# Pairing a minibinder with a strand of reactive intermediate/imine deaminase

Let's begin with a glycine. It lies in an exposed strand near the N-terminus of our target, reactive intermediate/imine deaminase, and with no side chain, it offers a partner only backbone.

Here is the target: MSKIGISPPGTKTYAPYTPAVVVGNHVWLSGQINIDAGDDIVSQTKGTLEKIDALLADAGTSKHDLVFVQVLLKTMDFYAPMNEVYGAWLEGVEVKPTRAAFAVDALPADALVEIVVQAVKSD

And here is our starting minibinder, 89 residues long: SKSYNLRVGQGEEGLEVEYPADGSDEELEEMEELLREFAEENDLTATFNIEELDDPAYSRALNATFTSKDLSQAEISAALVAFFQRKAQ

In silico complex, binder last:
Amino acid sequence: MSKIGISPPGTKTYAPYTPAVVVGNHVWLSGQINIDAGDDIVSQTKGTLEKIDALLADAGTSKHDLVFVQVLLKTMDFYAPMNEVYGAWLEGVEVKPTRAAFAVDALPADALVEIVVQAVKSD
Amino acid sequence: SKSYNLRVGQGEEGLEVEYPADGSDEELEEMEELLREFAEENDLTATFNIEELDDPAYSRALNATFTSKDLSQAEISAALVAFFQRKAQ
């Protein structure tokens, strides 16, 4: 089965992962973080979701095609504020994706949130 | 069956594609031929250039910018992925 890898322009090649991979109509994204968006959970959730929007578009899809979302949080104290941003982001999506959310011991670069998504393109 | 790895981004001047290579001029020429075919198939305007990279794995990249009278950049991205999926078969 053939894979189409999609990365943002200027991506350094020494990272051992591909930001997005398309196989058939299924799109797999690496987990996204955005520590540059701010030091708080609201800013990092918004900025991470913006990166996901861009990468989905580059892979030829959008959040309307999402089927699965995984939200990794530094602490469950962040659940409610994350969920508010996430819910606003999905306004207008007719069938929202499935989701898992949980706390982890640590995230890359001391991020507060990491989000992993999968999409299935419509015909 | 073949796989392709492309760098794709929405740009101010059009959809940007970057194909990094550490191969011969032949590798870059083959990719340019594919991208020109893609542009022709979708009635796109395309510009190309070769860029030197500061990258540990790749010394050069073929850069392309695509625009359309009819397609948004998101629609061009979708067409690009579909094109390479067909070429990969």

That glycine is target Gly5. Binder Tyr4, Leu6 and Val8, in the first strand, pair with the backbone of target Lys3, Gly5 and Ser7. The binder's second helix lies against target Ile4, Val22 and Asp58 through Gly60, and a loop reaches target Thr13.

Every structure and outcome here is computed, with nothing measured at the bench. Each variant is built from, and compared with, the best design so far, which I call the template.

## 1. A78D

Binder Ala78, in the second helix, rests against target Gly60. With aspartate, predicted binding is about the same. The new side chain keeps that contact and forms a salt bridge with target Lys121, but contacts lost elsewhere may offset it. We keep the starting template.

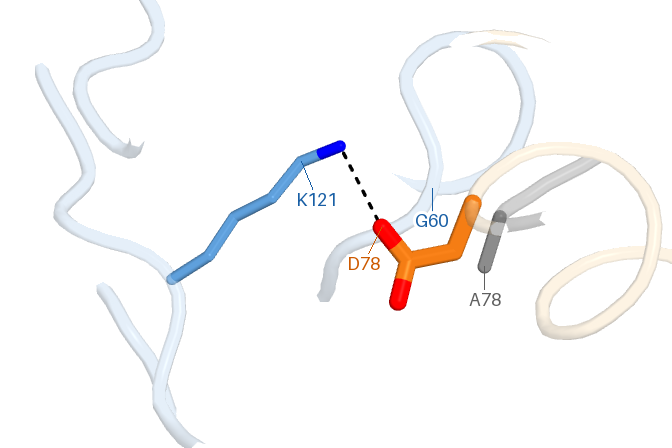
A78D beside target Gly60 and Lys121, with the old side chain gray, the new one orange and target residues blue. The close-ups each come from a single predicted structure, whose polar contacts are dashed; the text counts only contacts that most of the models share.

## 2. G9F+Y58H

Binder Gly9, in the first strand, grazes target Pro9 and Asp58, while binder Tyr58, in the fourth, contacts target Thr13. Predicted binding is weaker. The phenylalanine reaches target Ser7 and Lys12, the histidine finds no lasting partner, and the binder shifts. Its backbone pairing rearranges, perhaps to accommodate the new bulk.

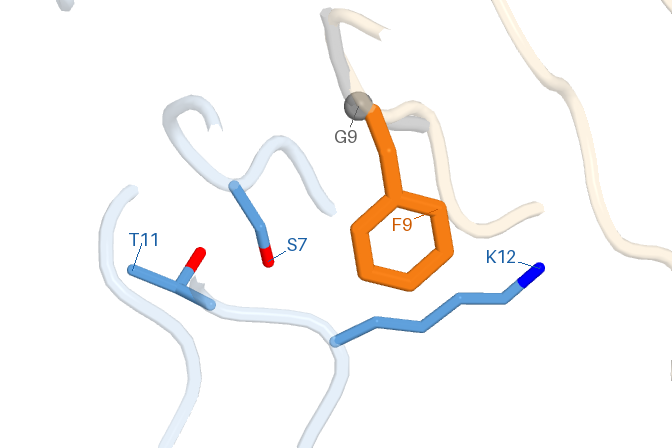
G9F near target Ser7, Thr11 and Lys12, with the old binder overlaid on the new pose.

## 3. S77L+Q85K

Both changes fall in the second helix. Binder Ser77 meets target Asp58, and binder Gln85 touches target Ile4 while hydrogen-bonding to the backbone of target Gly24. This is a far poorer predicted binder. It cannot be placed reliably on the target, so we cannot tell which change is responsible.

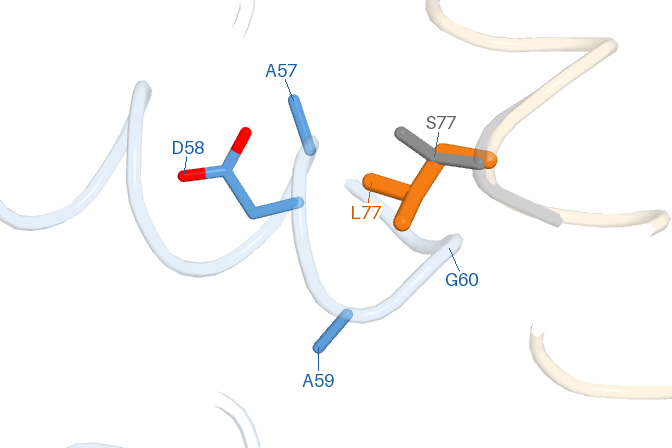
S77L overlaid on the earlier pose, beside target Ala57, Asp58, Ala59 and Gly60.

## 4. L6E

Binder Leu6 makes backbone hydrogen bonds with target Gly5 and Ser7. With glutamate, predicted binding is much weaker, and no trustworthy arrangement of the complex emerges. Glutamate has the same backbone groups, so I suspect the side chain: a charge replacing a hydrophobic group may unsettle the pairing strand.

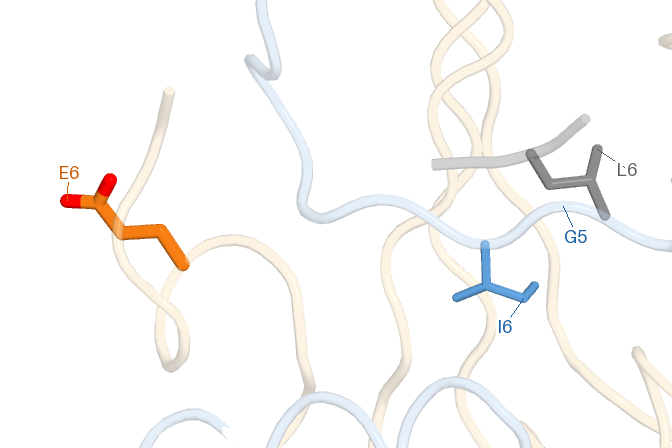
L6E superimposed on the earlier pose, with target Gly5 and Ile6.

## 5. A88V

Near the end of the second helix, binder Ala88 hydrogen-bonds through its backbone to target Ser2. Valine makes a poorer predicted binder. It touches that serine without the bond, and binder Tyr58 leaves target Thr13. A branched side chain may suit this helix end less well.

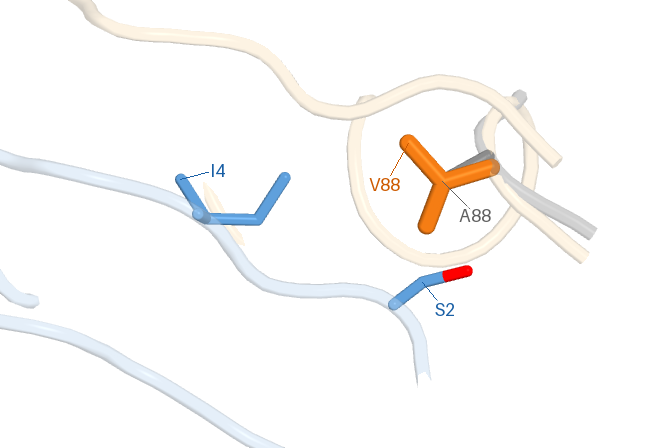
A88V with target Ser2 and Ile4.

## 6. Y4K+A57R

Binder Tyr4 pairs with the target strand and leans on target Ile4; binder Ala57, in the loop, contacts target Thr13. Together, the changes weaken predicted binding. Arginine keeps the loop contact, while lysine preserves the pairing but gives up the isoleucine. Losing that aromatic packing is a plausible cause, though it is not tested alone.

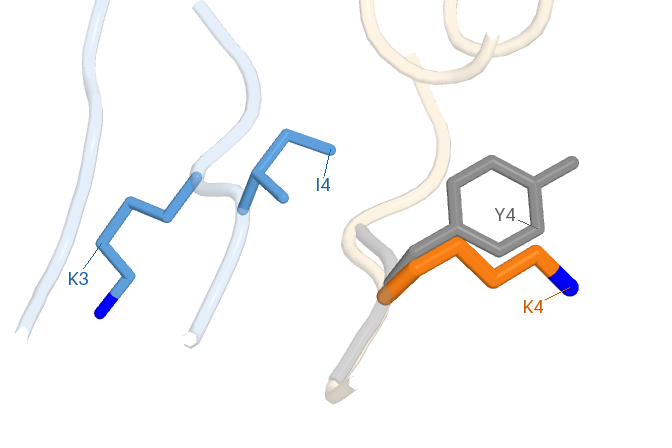
Y4K alongside target Lys3 and Ile4.

## 7. N5V+Q85K

Binder Asn5 lies over target Gly5, and binder Gln85 spans target Ile4 and Gly24. We get a poorer predicted binder. Valine only skims target Gly5, and lysine keeps the bond to target Gly24 but leaves the isoleucine. Either loss could matter.

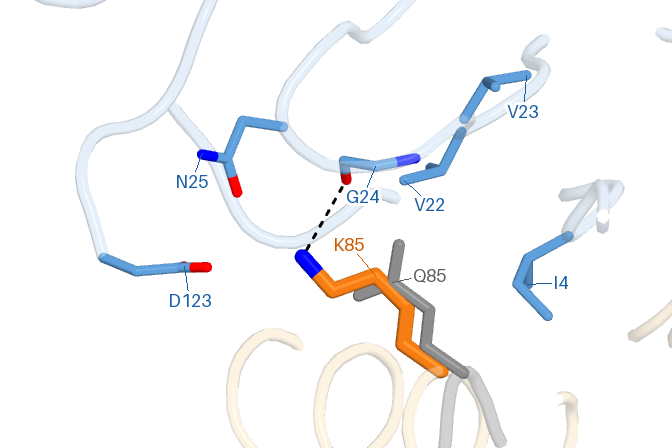
Q85K among target Ile4, Val22, Val23, Gly24, Asn25 and Asp123.

## 8. S3W+A88Y

Binder Ser3, just ahead of the first strand, hydrogen-bonds to the backbone of target Lys3, and binder Ala88 bonds to target Ser2. Predicted binding comes out far weaker. Tryptophan touches the lysine without bonding, the new tyrosine has no stable contact, and binder Tyr4 loses target Ile4. Large rings may fit badly at this end of the interface.

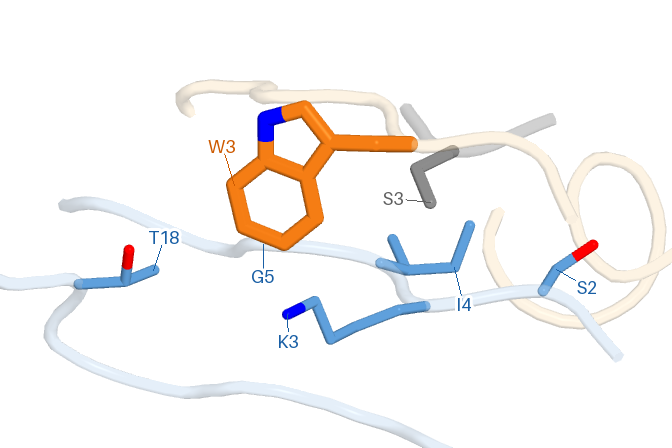
S3W with target Ser2, Lys3, Ile4, Gly5 and Thr18.

## 9. S3T+R7N

Binder Ser3 bonds to target Lys3, while binder Arg7, in the first strand, lies along target Ser7 and Thr11 and bonds to the latter's backbone. The variant is a much poorer predicted binder. Threonine hardly reaches the lysine, asparagine holds on to nothing, and the pose shifts. Asparagine may be too short to replace arginine, although both changes remove contacts.

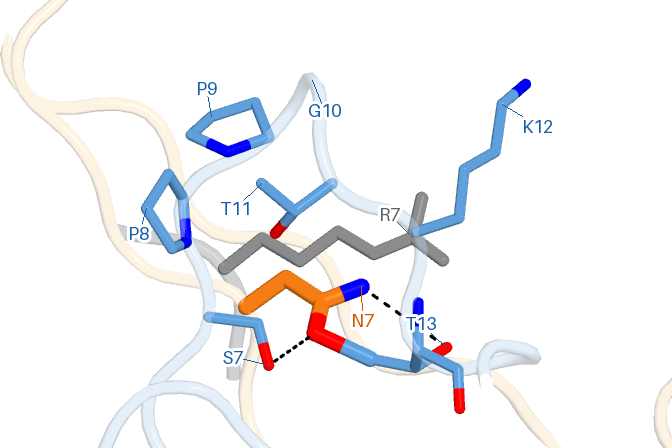
R7N beside the target stretch from Ser7 through Thr13.

## 10. S3N+D55E

Binder Ser3 has its bond to target Lys3, and binder Asp55, in the loop, touches and hydrogen-bonds to target Thr13. Predicted binding is stronger, and this becomes the template. Asparagine keeps the bond to the lysine's backbone and adds packing, whereas glutamate merely brushes target Thr11 through Thr13. The contacts point toward asparagine, but we cannot separate the two changes.

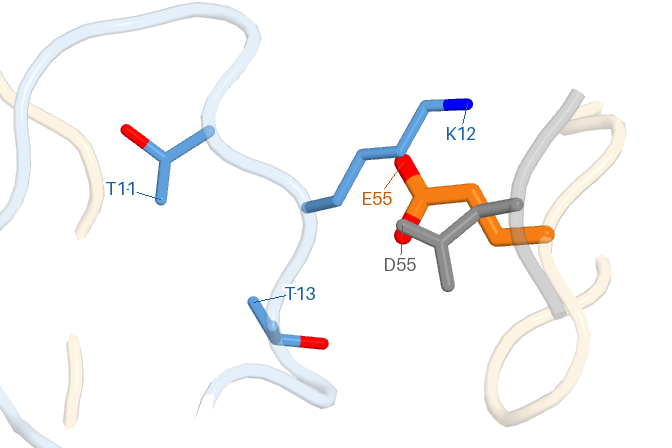
D55E near target Thr11, Lys12 and Thr13.

## 11. A78V

We return to binder Ala78, against target Gly60. Valine leaves predicted binding essentially unchanged, and the template stays. It meets the same glycine without finding another partner, so the added bulk seems to offer little.

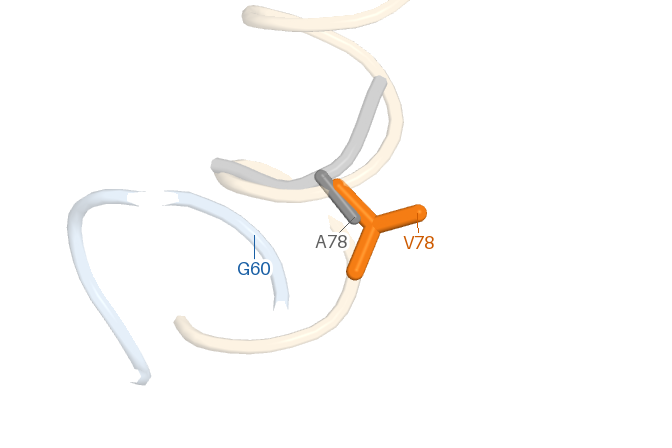
A78V facing target Gly60.

## 12. N3M+Q85R

Binder Asn3 both touches and bonds to target Lys3; binder Gln85 bridges target Ile4 and Gly24. The result is weaker predicted binding. Methionine retains the packing, but its side chain cannot supply the hydrogen bond. Arginine holds the glycine and loses the isoleucine, and the binder's backbone bonds to target Ser2 disappear. Any of these losses may contribute.

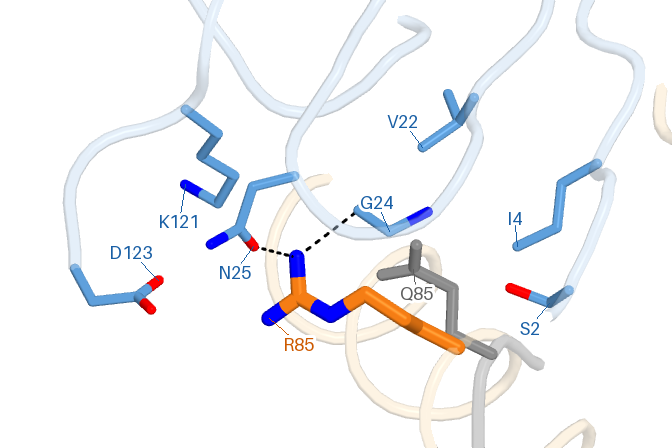
Q85R amid target Ser2, Ile4, Val22, Gly24, Asn25, Lys121 and Asp123.

## 13. T67S+F84M

Binder Thr67, in the fourth strand, has no persistent target contact, and binder Phe84, in the second helix, just grazes target Ile4. This is a better predicted binder, so we carry both changes forward. Neither new residue gains a contact, and binder Glu18 loses its bond to target Gly10. The contacts do not explain the improvement.

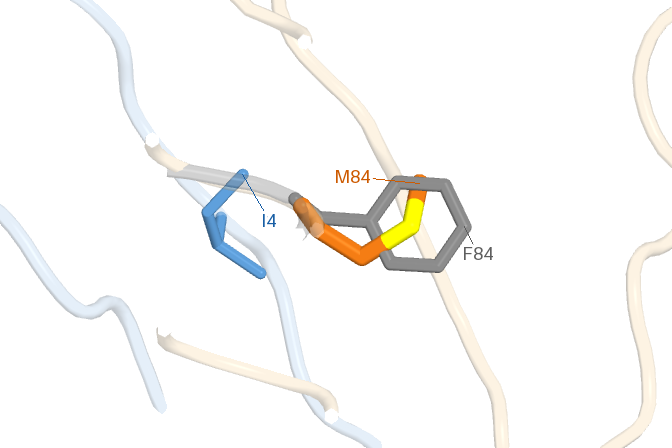
F84M next to target Ile4.

## 14. N5Y

In the current template, binder Asn5 makes only glancing contact with target Gly5 and Thr18. Tyrosine gives stronger predicted binding and joins the template. It lies against target Gly5, Ser7 and Thr18 and hydrogen-bonds to the serine. Remember that glycine has no side chain: it probably leaves room for a broad ring to settle over the strand, covering surface that asparagine and valine reach poorly.

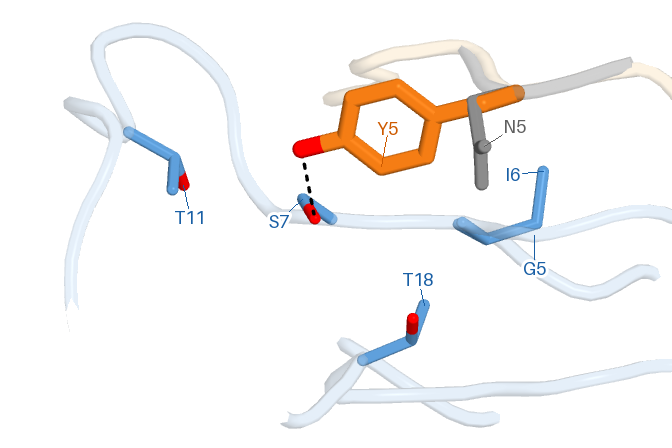
N5Y with target Gly5, Ile6, Ser7, Thr11 and Thr18.

## 15. S1K+Y4P

Binder Ser1, at the chain's tip, brushes target Ser2. Binder Tyr4 pairs with target Lys3 and Gly5 and contacts target Ile4. Predicted binding weakens. The new lysine has no regular partner, and proline keeps everything except the bond to target Lys3. Proline lacks a backbone amide hydrogen, making it the likelier cause.

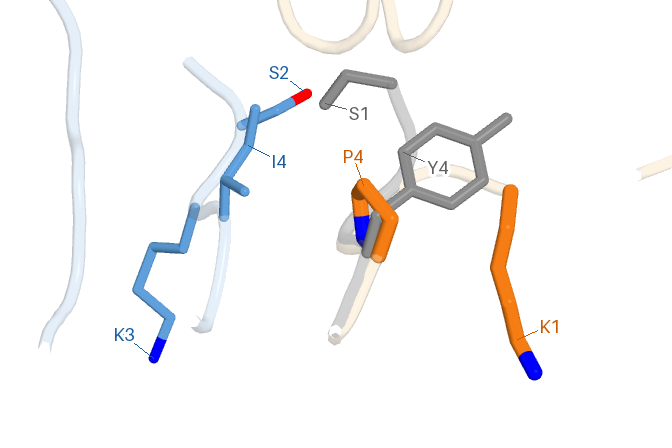
S1K+Y4P beside target Ser2, Lys3 and Ile4.

## 16. A78L+Q85M

Binder Ala78 sits against target Gly60, and binder Gln85 links target Ile4 and Gly24. This pair makes a poorer predicted binder. Leucine keeps alanine's contact, while methionine meets target Ile4 and Val23 but forfeits the hydrogen bond to target Gly24. Hydrophobic contact may not make up for that bond, though leucine could share the blame.

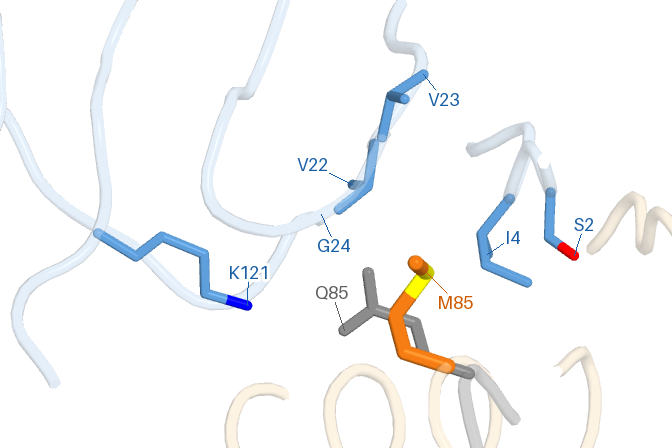
Q85M among target Ser2, Ile4, Val22, Val23, Gly24 and Lys121.

## 17. E18R+P56R

Binder Glu18, in the second strand, now scarcely reaches target Gly10, and binder Pro56, in the loop, has no lasting contact. Predicted binding stays about level, so we keep the template. Binder Arg18 bonds to the backbone of target Pro9, while binder Arg56 remains unengaged. Such a peripheral bond may be worth little in competition with water.

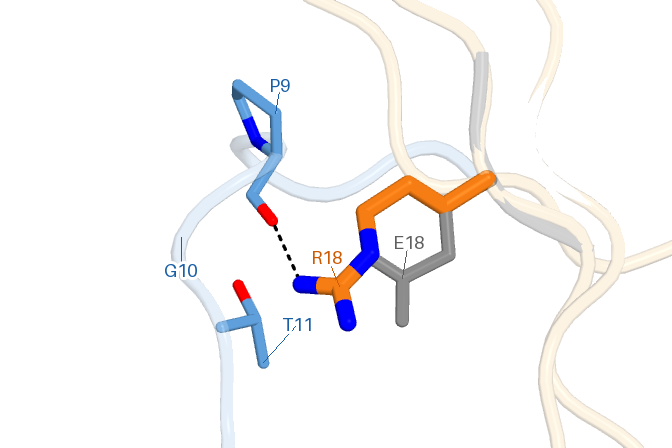
E18R near target Pro9, Gly10 and Thr11.

## 18. E55F+S77A

Binder Glu55 now rests on target Lys12, and binder Ser77 on target Asp58. The variant has weaker predicted binding. Both contacts survive and others appear, so lost contacts do not account for it. Perhaps these charged target residues prefer polar neighbors.

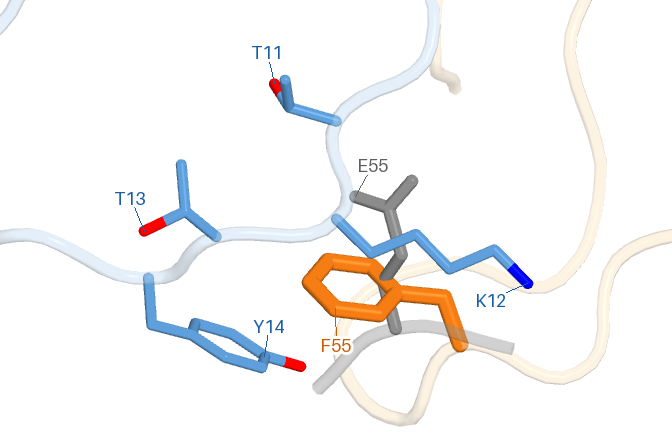
E55F with target Thr11, Lys12, Thr13 and Tyr14.

## What this target asks of a binder

The best design is variant 14, carrying S3N+N5Y+D55E+T67S+F84M. It is a far better predicted binder than the start, with a confidently modelled interface.

Here is its sequence: SKNYYLRVGQGEEGLEVEYPADGSDEELEEMEELLREFAEENDLTATFNIEELDEPAYSRALNATFSSKDLSQAEISAALVAFMQRKAQ

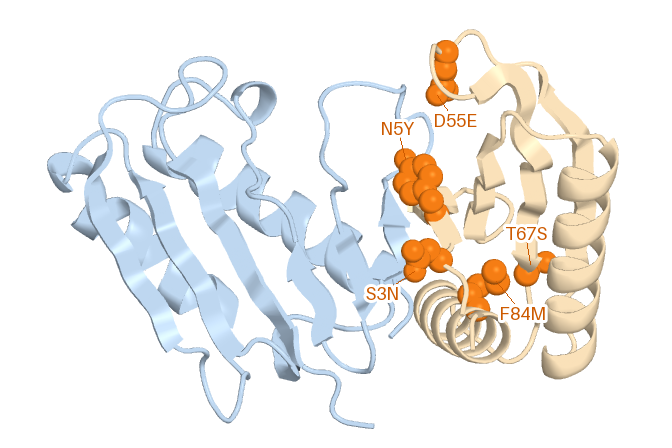
The final complex, with the target pale blue, the binder pale orange and side chains that differ from the start as orange spheres.

The predictions favor a binder strand whose positions 4, 6 and 8 pair with target Lys3, Gly5 and Ser7. Along it, they favor an aromatic ring at 4 against target Ile4, leucine at 6, and arginine at 7 reaching target Thr11. The clearest single gain is tyrosine at 5, over the target's glycine. Just before the strand, position 3 seems to want a compact hydrogen-bond donor such as asparagine.

On the binder's helix, the favored design keeps Val81 against target Val22 and Ala59, a small alanine at 88, and glutamine at 85, which can both touch target Ile4 and bond to target Gly24. Polar residues look preferable at binder positions 55 and 77, while 78 tolerates aspartate or valine without benefit. Many of these preferences come from paired changes and remain tentative.

The predictions argue against glutamate at binder position 6 and, less directly, against proline in the pairing strand or large rings at 3, 9 and 88. They favor keeping the backbone pairing intact and adding bulk where the target's Gly5 leaves room.